# Review of a 64-residue minibinder against a plant Nudix hydrolase domain

## The starting design and how it sits

The target is a Nudix hydrolase domain-containing protein from Mesangiospermae, the group that holds most flowering plants, and the sequence used may be only one domain of it. Nudix hydrolases typically cleave nucleoside diphosphates linked to another chemical group.

Target sequence: MSVLLVWRNCLEDYVSPVSIWHPRAPDGFVSPGCVAVAGYTEPEPDLVHCIAESLVEETQFEDQKVWSAPDSYPWSCHIYQVQSDALHFVGLRQTKEESDWKPKRVRDGPHPQLQSP

Starting binder sequence: LSERERIIRQNYWSLILISLAAGNPDAARRYLRELRARFGPDAEPSDDDDRGVREAIERLRRLQ

Computed backbone of the complex, before any changes:
């Protein structure tokens, strides 16, 4: 399993460096959202969660944005929460209206708990 | 905690970090308040993996 950097704050601006990463799920799995860590290094594998494709369903992003990087930043980033009970969020390079990203959530009903691959 | 609950707690920690990085401590305090209400004593990060989250929570307490 691998991760992709979505966004980070500027190295010298803050006492607490932060970065946001998107997991690349293995075949048969999906990632329901990103993870943020304190620092600029990749998250440890135990912080990264992917769900079997059969256990998820399509959902929508929440209407209200969590945050967007200011225009002065060199990276575009728009952070949305996924409509689900789990508070997952996704960082996108475009707004949710411009993106073709399809958010996922754990299916309703008597399903197994989330698993790491 | 169940695995689902650990994931939700981690998502709260992520949102606190993001809110502080965005210069929005009011949002960070809201997430922290919700986190504590939901998880009680389990809301606090452990020493090993969550030093940055621990420091972020301490900063929010001092900004009150």
């Amino acid at each position: 399993m691998s991760v992709l950097l979505v966004w980070r704050n500027c190295l010298e601006d803050y006492v607490s460096p932060v970065s946001i990463w998107h997991p690349r799920a293995p075949d048969g799995f999906v990632s329901p959202g990103c993870v943020a860590v304190a620092g600029y290094t990749e998250p440890e594998p135990d912080l990264v969660h992917c769900i079997a494709e059969s256990l998820v369903e399509e959902t929508q992003f929440e209407d209200q944005k969590v945050w967007s990087a200011p225009d002065s930043y060199p990276w575009s980033c728009h952070i949305y929460q996924v409509q689900s009970d789990a508070l997952h969020f996704v960082g996108l390079r475009q707004t949710k209206e411009e993106s073709d990203w399809k958010p996922k959530r754990v299916r309703d009903g008597p399903h197994p708990q989330l698993q790491s691959p | 905690l169940s695995e689902r609950e650990r994931i939700i707690r981690q998502n709260y920690w992520s949102l606190i970090l993001i809110s502080l990085a965005a210069g929005n401590p009011d949002a960070a305090r809201r997430y922290l308040r919700e986190l504590r209400a939901r998880f009680g004593p389990d809301a606090e990060p452990s020493d090993d993996d969550d030093r940055g989250v621990r420091e972020a929570i301490e900063r929010l307490r001092r900004l009150q």

Nothing here has been measured: the structures are models, and every effect on binding is a forecast computed from them.

The binder is a small bundle of three helices, and helix 1 lies against the target. Near its start, R4 forms a salt bridge with the target's D85, I7 rests on H49 and I8 on A86. Further along, Q10 contacts V35 and L47 and hydrogen-bonds to H49 and to the backbone of L47. N11 hydrogen-bonds to H88 and to the backbone of A86, while Y12 covers L87. In the middle, S14 hydrogen-bonds to the backbone of A36 and L15 touches F89. L17 meets V37, and I18 sits among I20, A36, I79 and F89. At the far end, A21 touches W7 and V18, and A22 touches W67. Helix 2, helix 3 and the long loop between them make no listed contact with the target.

## The far end of helix 1, near W67

The first step makes the mutation S19L. S19 is on helix 1, one turn before its end, and has no steady contact with the target. The change is predicted to be helpful, so L19 is carried forward into the working design. The new leucine only grazes the target's V66 and W67. Elsewhere, the binder's Y31 gains a hydrogen bond to Q81, while I18 loses its contact with I79. A plausible reason is that a nonpolar side chain suits the neighborhood of a valine and a tryptophan better than a serine does, though such light contact explains the gain only in part.

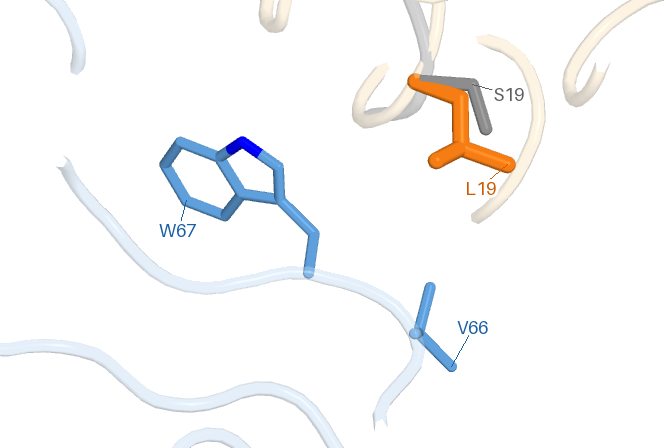
Close-up of S19L, with the old side chain in gray, the new one in orange and the target's V66 and W67 in blue. Only one of the repeated predictions is pictured each time, with dashes for its possible hydrogen bonds; a bond that most other predictions lack is treated as absent in the text.

The next step is N24E, in the short loop that follows helix 1. N24 makes no steady contact with the target. The mutation is predicted to be harmless, with no clear change either way, and the working design keeps N24. E24 brushes W67, and small gains appear at L17, which reaches V18, and at I18, which regains I79. The likely reading is that this position is too loosely engaged for its charge to matter much.

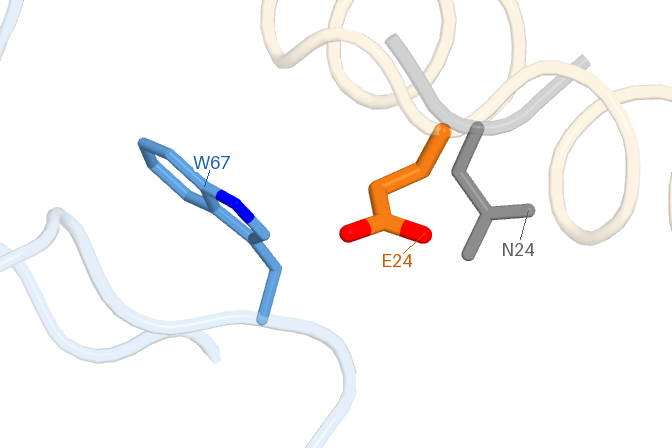
Close-up of N24E beside the target's W67.

## The start of helix 1, over H49

This step makes I7R, near the start of helix 1, where I7 rests on the target's H49. Predicted affinity stays about level, and I7 remains in the working design. R7 still lies against H49, and R38 on helix 2 picks up a hydrogen bond to the backbone of D85. Arginine's long chain can probably cover the histidine much as isoleucine does, which would account for the even result.

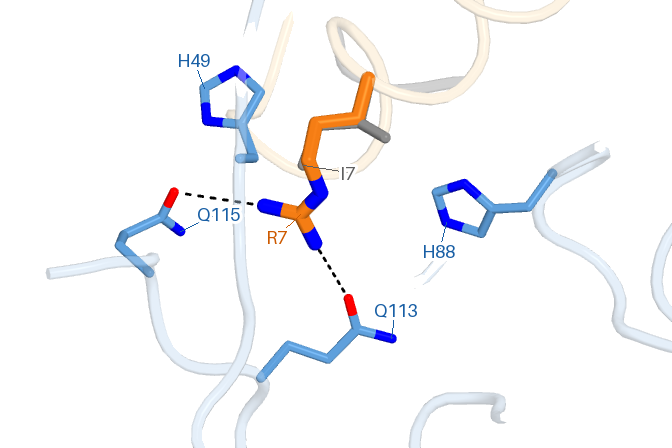
Close-up of I7R, with the target's H49, H88, Q113 and Q115.

The following step combines three mutations: I7R again, S14D in the middle of helix 1, and P25F at the start of helix 2. I7 rests on H49, S14 hydrogen-bonds to the backbone of A36 and touches A36 and F89, and P25 has no steady contact. The combination comes out behind in the prediction and is not kept. R7 stays on H49, D14 keeps its hydrogen bond and adds a contact with V35, and F25 finds nothing on the target. Q10 loses its hydrogen bond to H49 and L17 loses V37, while I18, Y31 and R51 each gain a contact. I7R was neutral alone, so suspicion falls on the other two mutations, but this step cannot separate them.

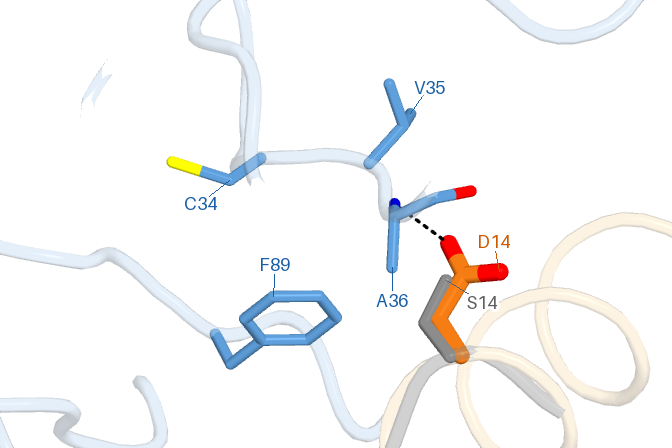
Close-up of S14D, with the target's C34, V35, A36 and F89.

## The aromatic patch and the strands behind it

The next step is A22W, at the end of helix 1, where A22 touches the target's W67. The mutant is predicted to bind more weakly, and A22 stays. W22 makes many more contacts than alanine did, reaching W7, Y14, W67, P70 and Y73. The contacts therefore do not explain the result; the sheer size of the tryptophan may carry a cost that they fail to show.

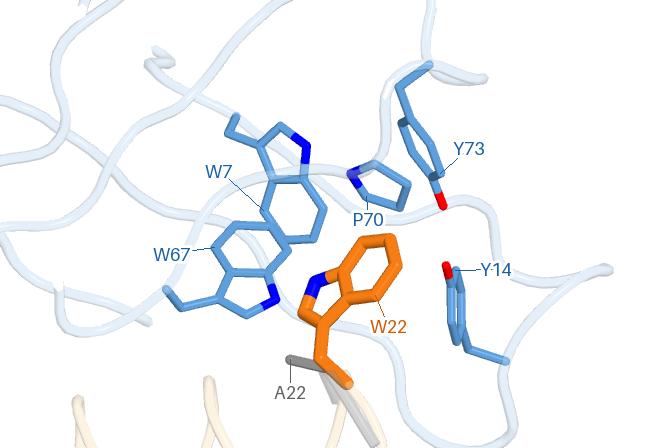
Close-up of A22W among the target's W7, Y14, W67, P70 and Y73.

One turn earlier on the helix, this step makes I18F. In the working design, I18 sits against I20, A36 and F89 of the target's strands. The predicted effect is strongly negative, and I18 stays. F18 keeps I20 but gives up A36 and F89, turning to W7, W67 and I79 instead. A flat aromatic ring is larger than isoleucine and probably does not fit the same space.

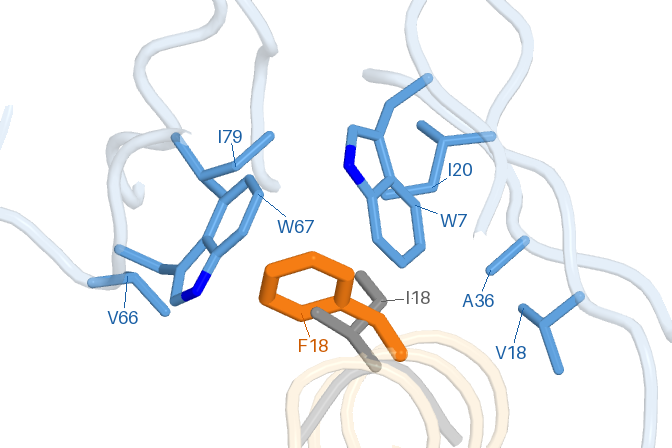
Close-up of I18F, with the target's W7, V18, I20, A36, V66, W67 and I79.

## The loop before helix 3

Here the mutation is G52V, at the end of the long loop leading into helix 3. G52 lightly touches the target's A38. The change is predicted to be harmful, and the glycine is retained. V52 now rests on V37, but L17 loses its own contact with V37. R38, E55 and R59 gain contacts with the backbone of D85, with A38 and with S16, so the tally alone does not explain the loss. One possibility is that valine takes away flexibility that glycine gives the loop.

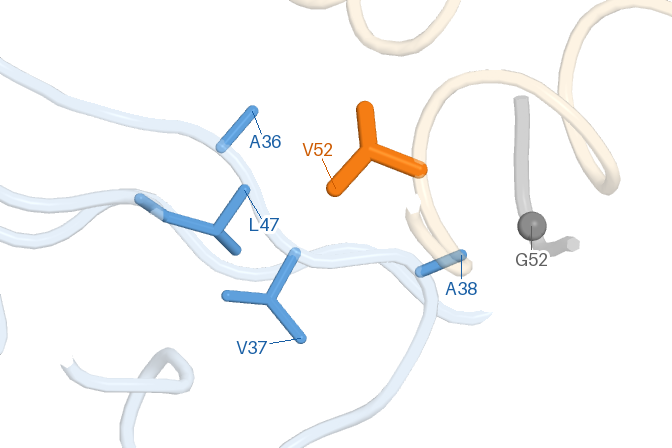
Close-up of G52V, with the old binder laid onto the new pose and the target's A36, V37, A38 and L47 shown.

## The first half of helix 1, over L47 and L87

Three helix 1 mutations arrive together in this step: I8V, Q10I and Y12Q. I8 touches the target's A86 and Y12 touches L87. Q10 contacts V35 and L47 and hydrogen-bonds to H49 and to the backbone of L47. Together they come out behind in the prediction, and none is adopted. V8 touches A86 and L87, and Q12 stays on L87, but I10 keeps only L47. Elsewhere, L15 gains Q81, I18 gains W67 and N11 loses H88. The clearest chemical loss is at position 10, where isoleucine's side chain cannot form hydrogen bonds, but no step tests these mutations singly, so the blame remains shared.

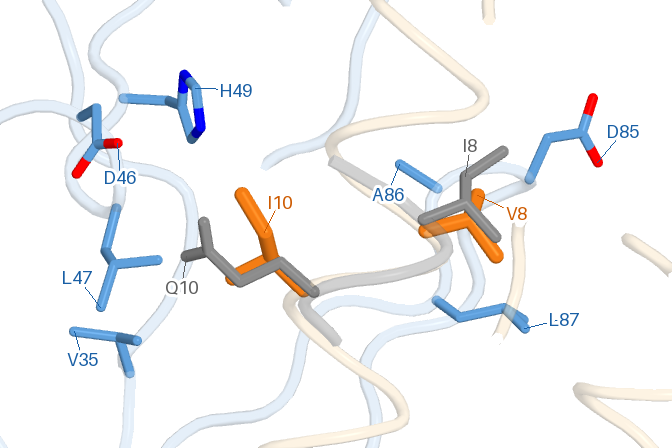
Close-up of I8V and Q10I, with the target's V35, D46, L47, H49, D85, A86 and L87.

## Helix 2, facing Q81

This step makes Y31V on helix 2. In the working design, Y31 hydrogen-bonds to the target's Q81. Predicted affinity decreases, and the tyrosine stays. V31 has no steady contact with the target, and nothing else in the interface shifts notably. The likely reason is simple: valine is shorter and has no polar group with which to replace the lost hydrogen bond.

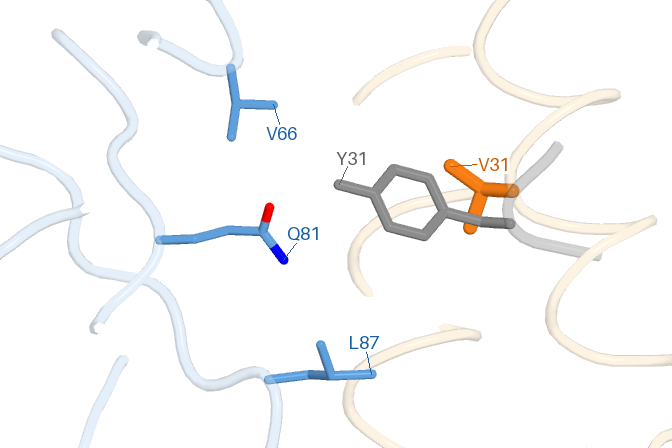
Close-up of Y31V, with the target's V66, Q81 and L87.

## The long loop, beside V35 to L47

Another combined step brings I7R together with E44S and D50Q, both in the long loop between helices 2 and 3. I7 rests on H49, while E44 and D50 have no steady contact with the target. The trio is predicted to bind more tightly, so R7, S44 and Q50 all join L19 in the working design. Q50 now touches V35, V37 and L47 and hydrogen-bonds to the backbone of A36. R7 hydrogen-bonds to H49 and to the backbone of D46, and S44 touches nothing. Y31, R38 and R51 also gain contacts, while Q10 loses its hydrogen bond to H49 and L17 loses A38. Exchanging a charged aspartate for a neutral glutamine probably suits this largely nonpolar stretch, but the step does not show how much each mutation contributes.

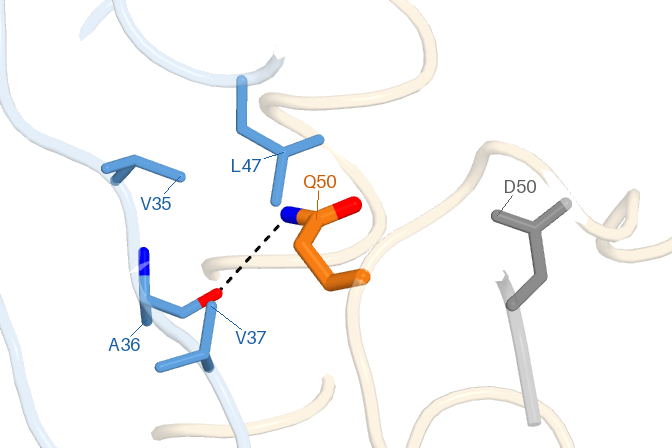
Close-up of D50Q, with the old binder laid onto the new pose and the target's V35, A36, V37 and L47 shown.

## The middle of helix 1, against A36 and F89

Now S14D is made alone. S14 hydrogen-bonds to the backbone of the target's A36 and touches A36 and F89. The mutation is predicted to be very harmful, and serine stays. D14 keeps all of those contacts, so the damage is not visible at the position itself. Farther away, R7 loses its hydrogen bond to the backbone of D46, L17 and R51 both lose V37, and A21 gains N9. A likely cause is the negative charge, which is poorly placed beside nonpolar A36 and F89.

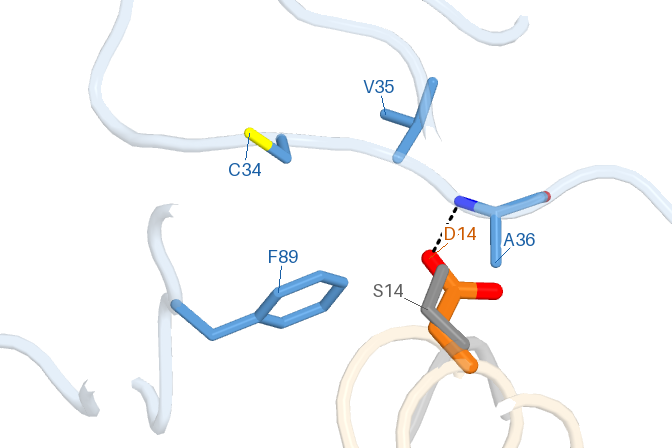
Close-up of S14D on the updated working design, with the target's C34, V35, A36 and F89.

The next step pairs S14D with D47S and D49S, two loop mutations at binder positions that have no steady contact with the target. S14 has the same contacts as before. The triple mutant again falls far behind in the prediction, and the working design is unchanged. D14 repeats its earlier contacts, S47 and S49 touch nothing, and R7 loses its hydrogen bonds to both H49 and the backbone of D46. The charge at position 14 remains the likeliest problem; removing two negative charges from the loop does not visibly rescue it.

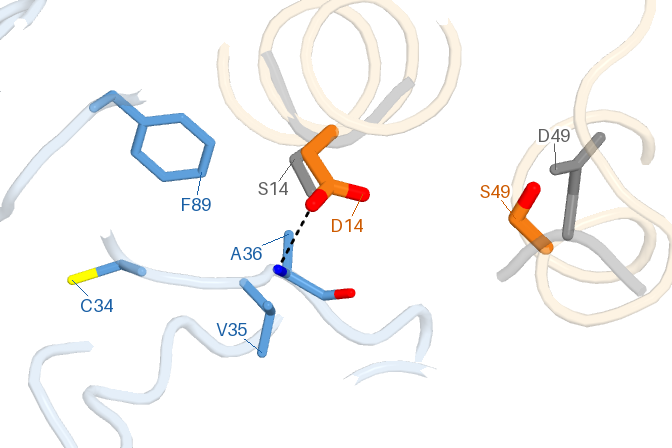
Close-up of S14D and D49S, with the target's C34, V35, A36 and F89.

## The loop again, with the back of helix 1

This step keeps S14 and joins D47S and D49S to L20Y, late in helix 1. None of the three original residues has a steady contact with the target. The set is predicted to bind much more weakly and is dropped. Y20 grazes S16 and S47 grazes D46, while S49 touches E44 and L47 and hydrogen-bonds to D46, all on the target. Against that, Q50 loses V37 and its hydrogen bond to the backbone of A36, and R51 loses V37. The loop seems to trade good contacts for others, though which mutation drives this is unresolved.

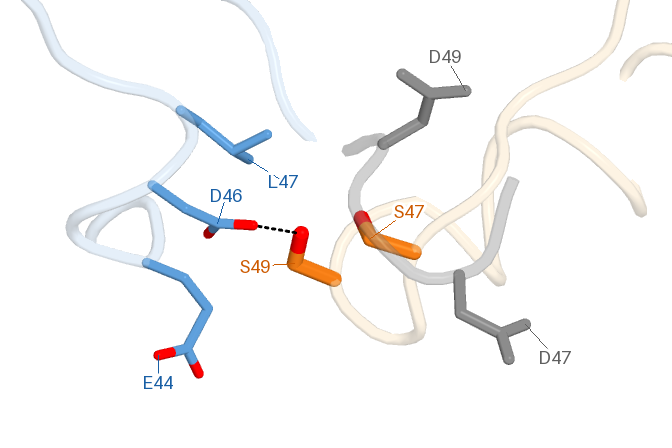
Close-up of D47S and D49S, with the old binder laid onto the new pose and the target's E44, D46 and L47 shown.

The next step is Q50I. Q50 touches V35, V37 and L47 and hydrogen-bonds to the backbone of A36. The predicted effect is negative, and large, so glutamine stays. I50 keeps only V37. Isoleucine suits nonpolar neighbors, but its side chain cannot replace the hydrogen bond, which is the probable reason for the drop.

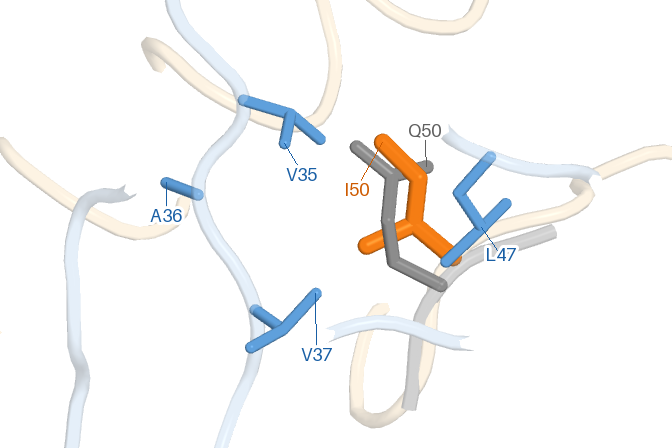
Close-up of Q50I, with the target's V35, A36, V37 and L47.

## The end of helix 1, between W7 and Y73

This step makes A21Q, near the end of helix 1, where A21 touches the target's V18. The mutant comes out behind in the prediction, and alanine is kept. Q21 touches W7, V18 and W67 and hydrogen-bonds to N9, so locally it looks richer. Meanwhile, R7 loses its hydrogen bonds to H49 and the backbone of D46, and L15 exchanges L87 for V66. The contacts give no clear explanation, though the larger side chain may crowd a place that suits a small one.

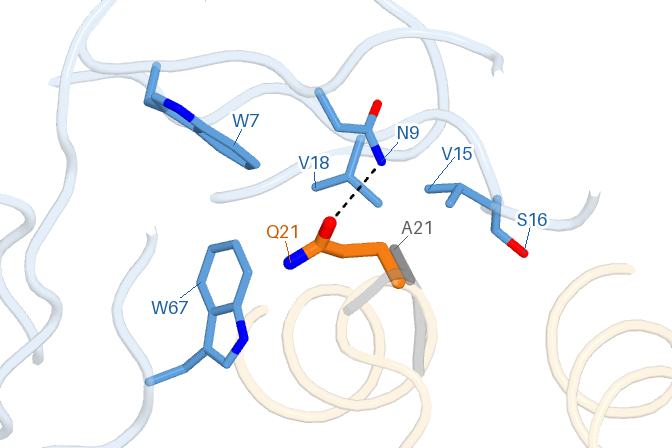
Close-up of A21Q, with the target's W7, N9, V15, S16, V18 and W67.

The neighboring residue changes in the next step, A22E. A22 touches W67. This mutant comes out ahead in the prediction, and E22 enters the working design. E22 touches W7, W67 and Y73 and hydrogen-bonds to N9 and Y73. I18 gains I79 and A21 gains S16, while R7 loses its hydrogen bond to the backbone of D46 and Y31 loses L87. Glutamate is smaller than the tryptophan tried here earlier and has a polar end, which probably suits the polar groups of N9 and Y73.

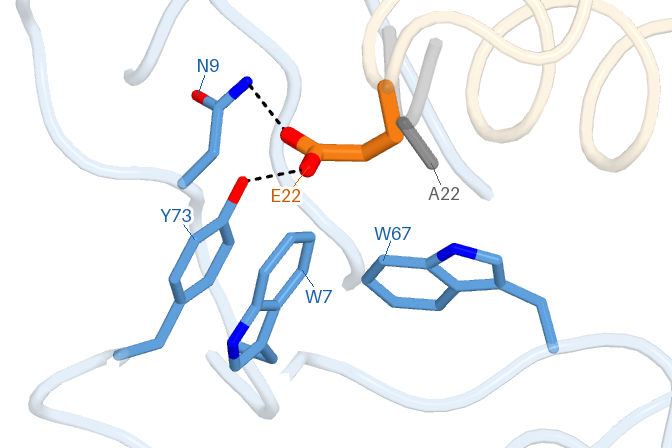
Close-up of A22E, with the target's W7, N9, W67 and Y73.

## The finished interface

The best design overall is this last one, which differs from the start by I7R, S19L, A22E, E44S and D50Q. It is predicted to bind far more tightly than the starting design, and its modeled interface is a confident one.

Final binder sequence: LSERERRIRQNYWSLILILLAEGNPDAARRYLRELRARFGPDASPSDDDQRGVREAIERLRRLQ

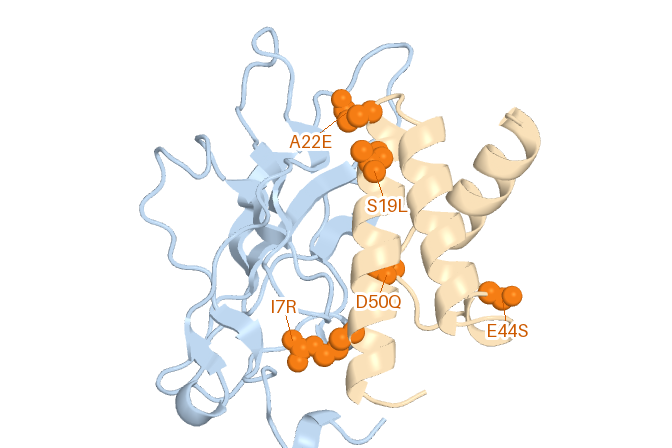
The whole final complex, with the target in pale blue, the binder in pale orange and the side chains that differ from the start as orange spheres.

## What this target wants from a binder

The predictions favor a helix laid along the target's strands, with a loop supporting it. At the center, position 14 wants a small, neutral, polar side chain: serine reaches the backbone of A36, and aspartate loses every time it appears, once alone. Position 18 wants isoleucine among I20, A36 and F89, not a larger phenylalanine.

At the far end of the helix, small differences matter. Position 19 favors leucine over serine, and position 21 favors alanine over glutamine. Position 22 favors glutamate, which can meet N9 and Y73, over both alanine and the bulky tryptophan.

Off helix 1, tyrosine at position 31 is worth keeping for Q81, as is glycine at position 52. Position 50 favors glutamine over isoleucine; its advantage over aspartate appears only alongside other mutations.

Some advice is weaker. Q10 looks valuable for its hydrogen bonding to the backbone of L47, but its replacement was tested only in company. Position 7 tolerates isoleucine or arginine, and position 24 seems indifferent to the change tried. The separate effects at positions 8, 12, 20, 25, 44, 47 and 49 remain open.

The broad caution is to avoid placing negative charge beside A36 and F89, and to avoid judging a mutation by its number of contacts. Several side chains here touch more of the target and are still predicted to bind more weakly.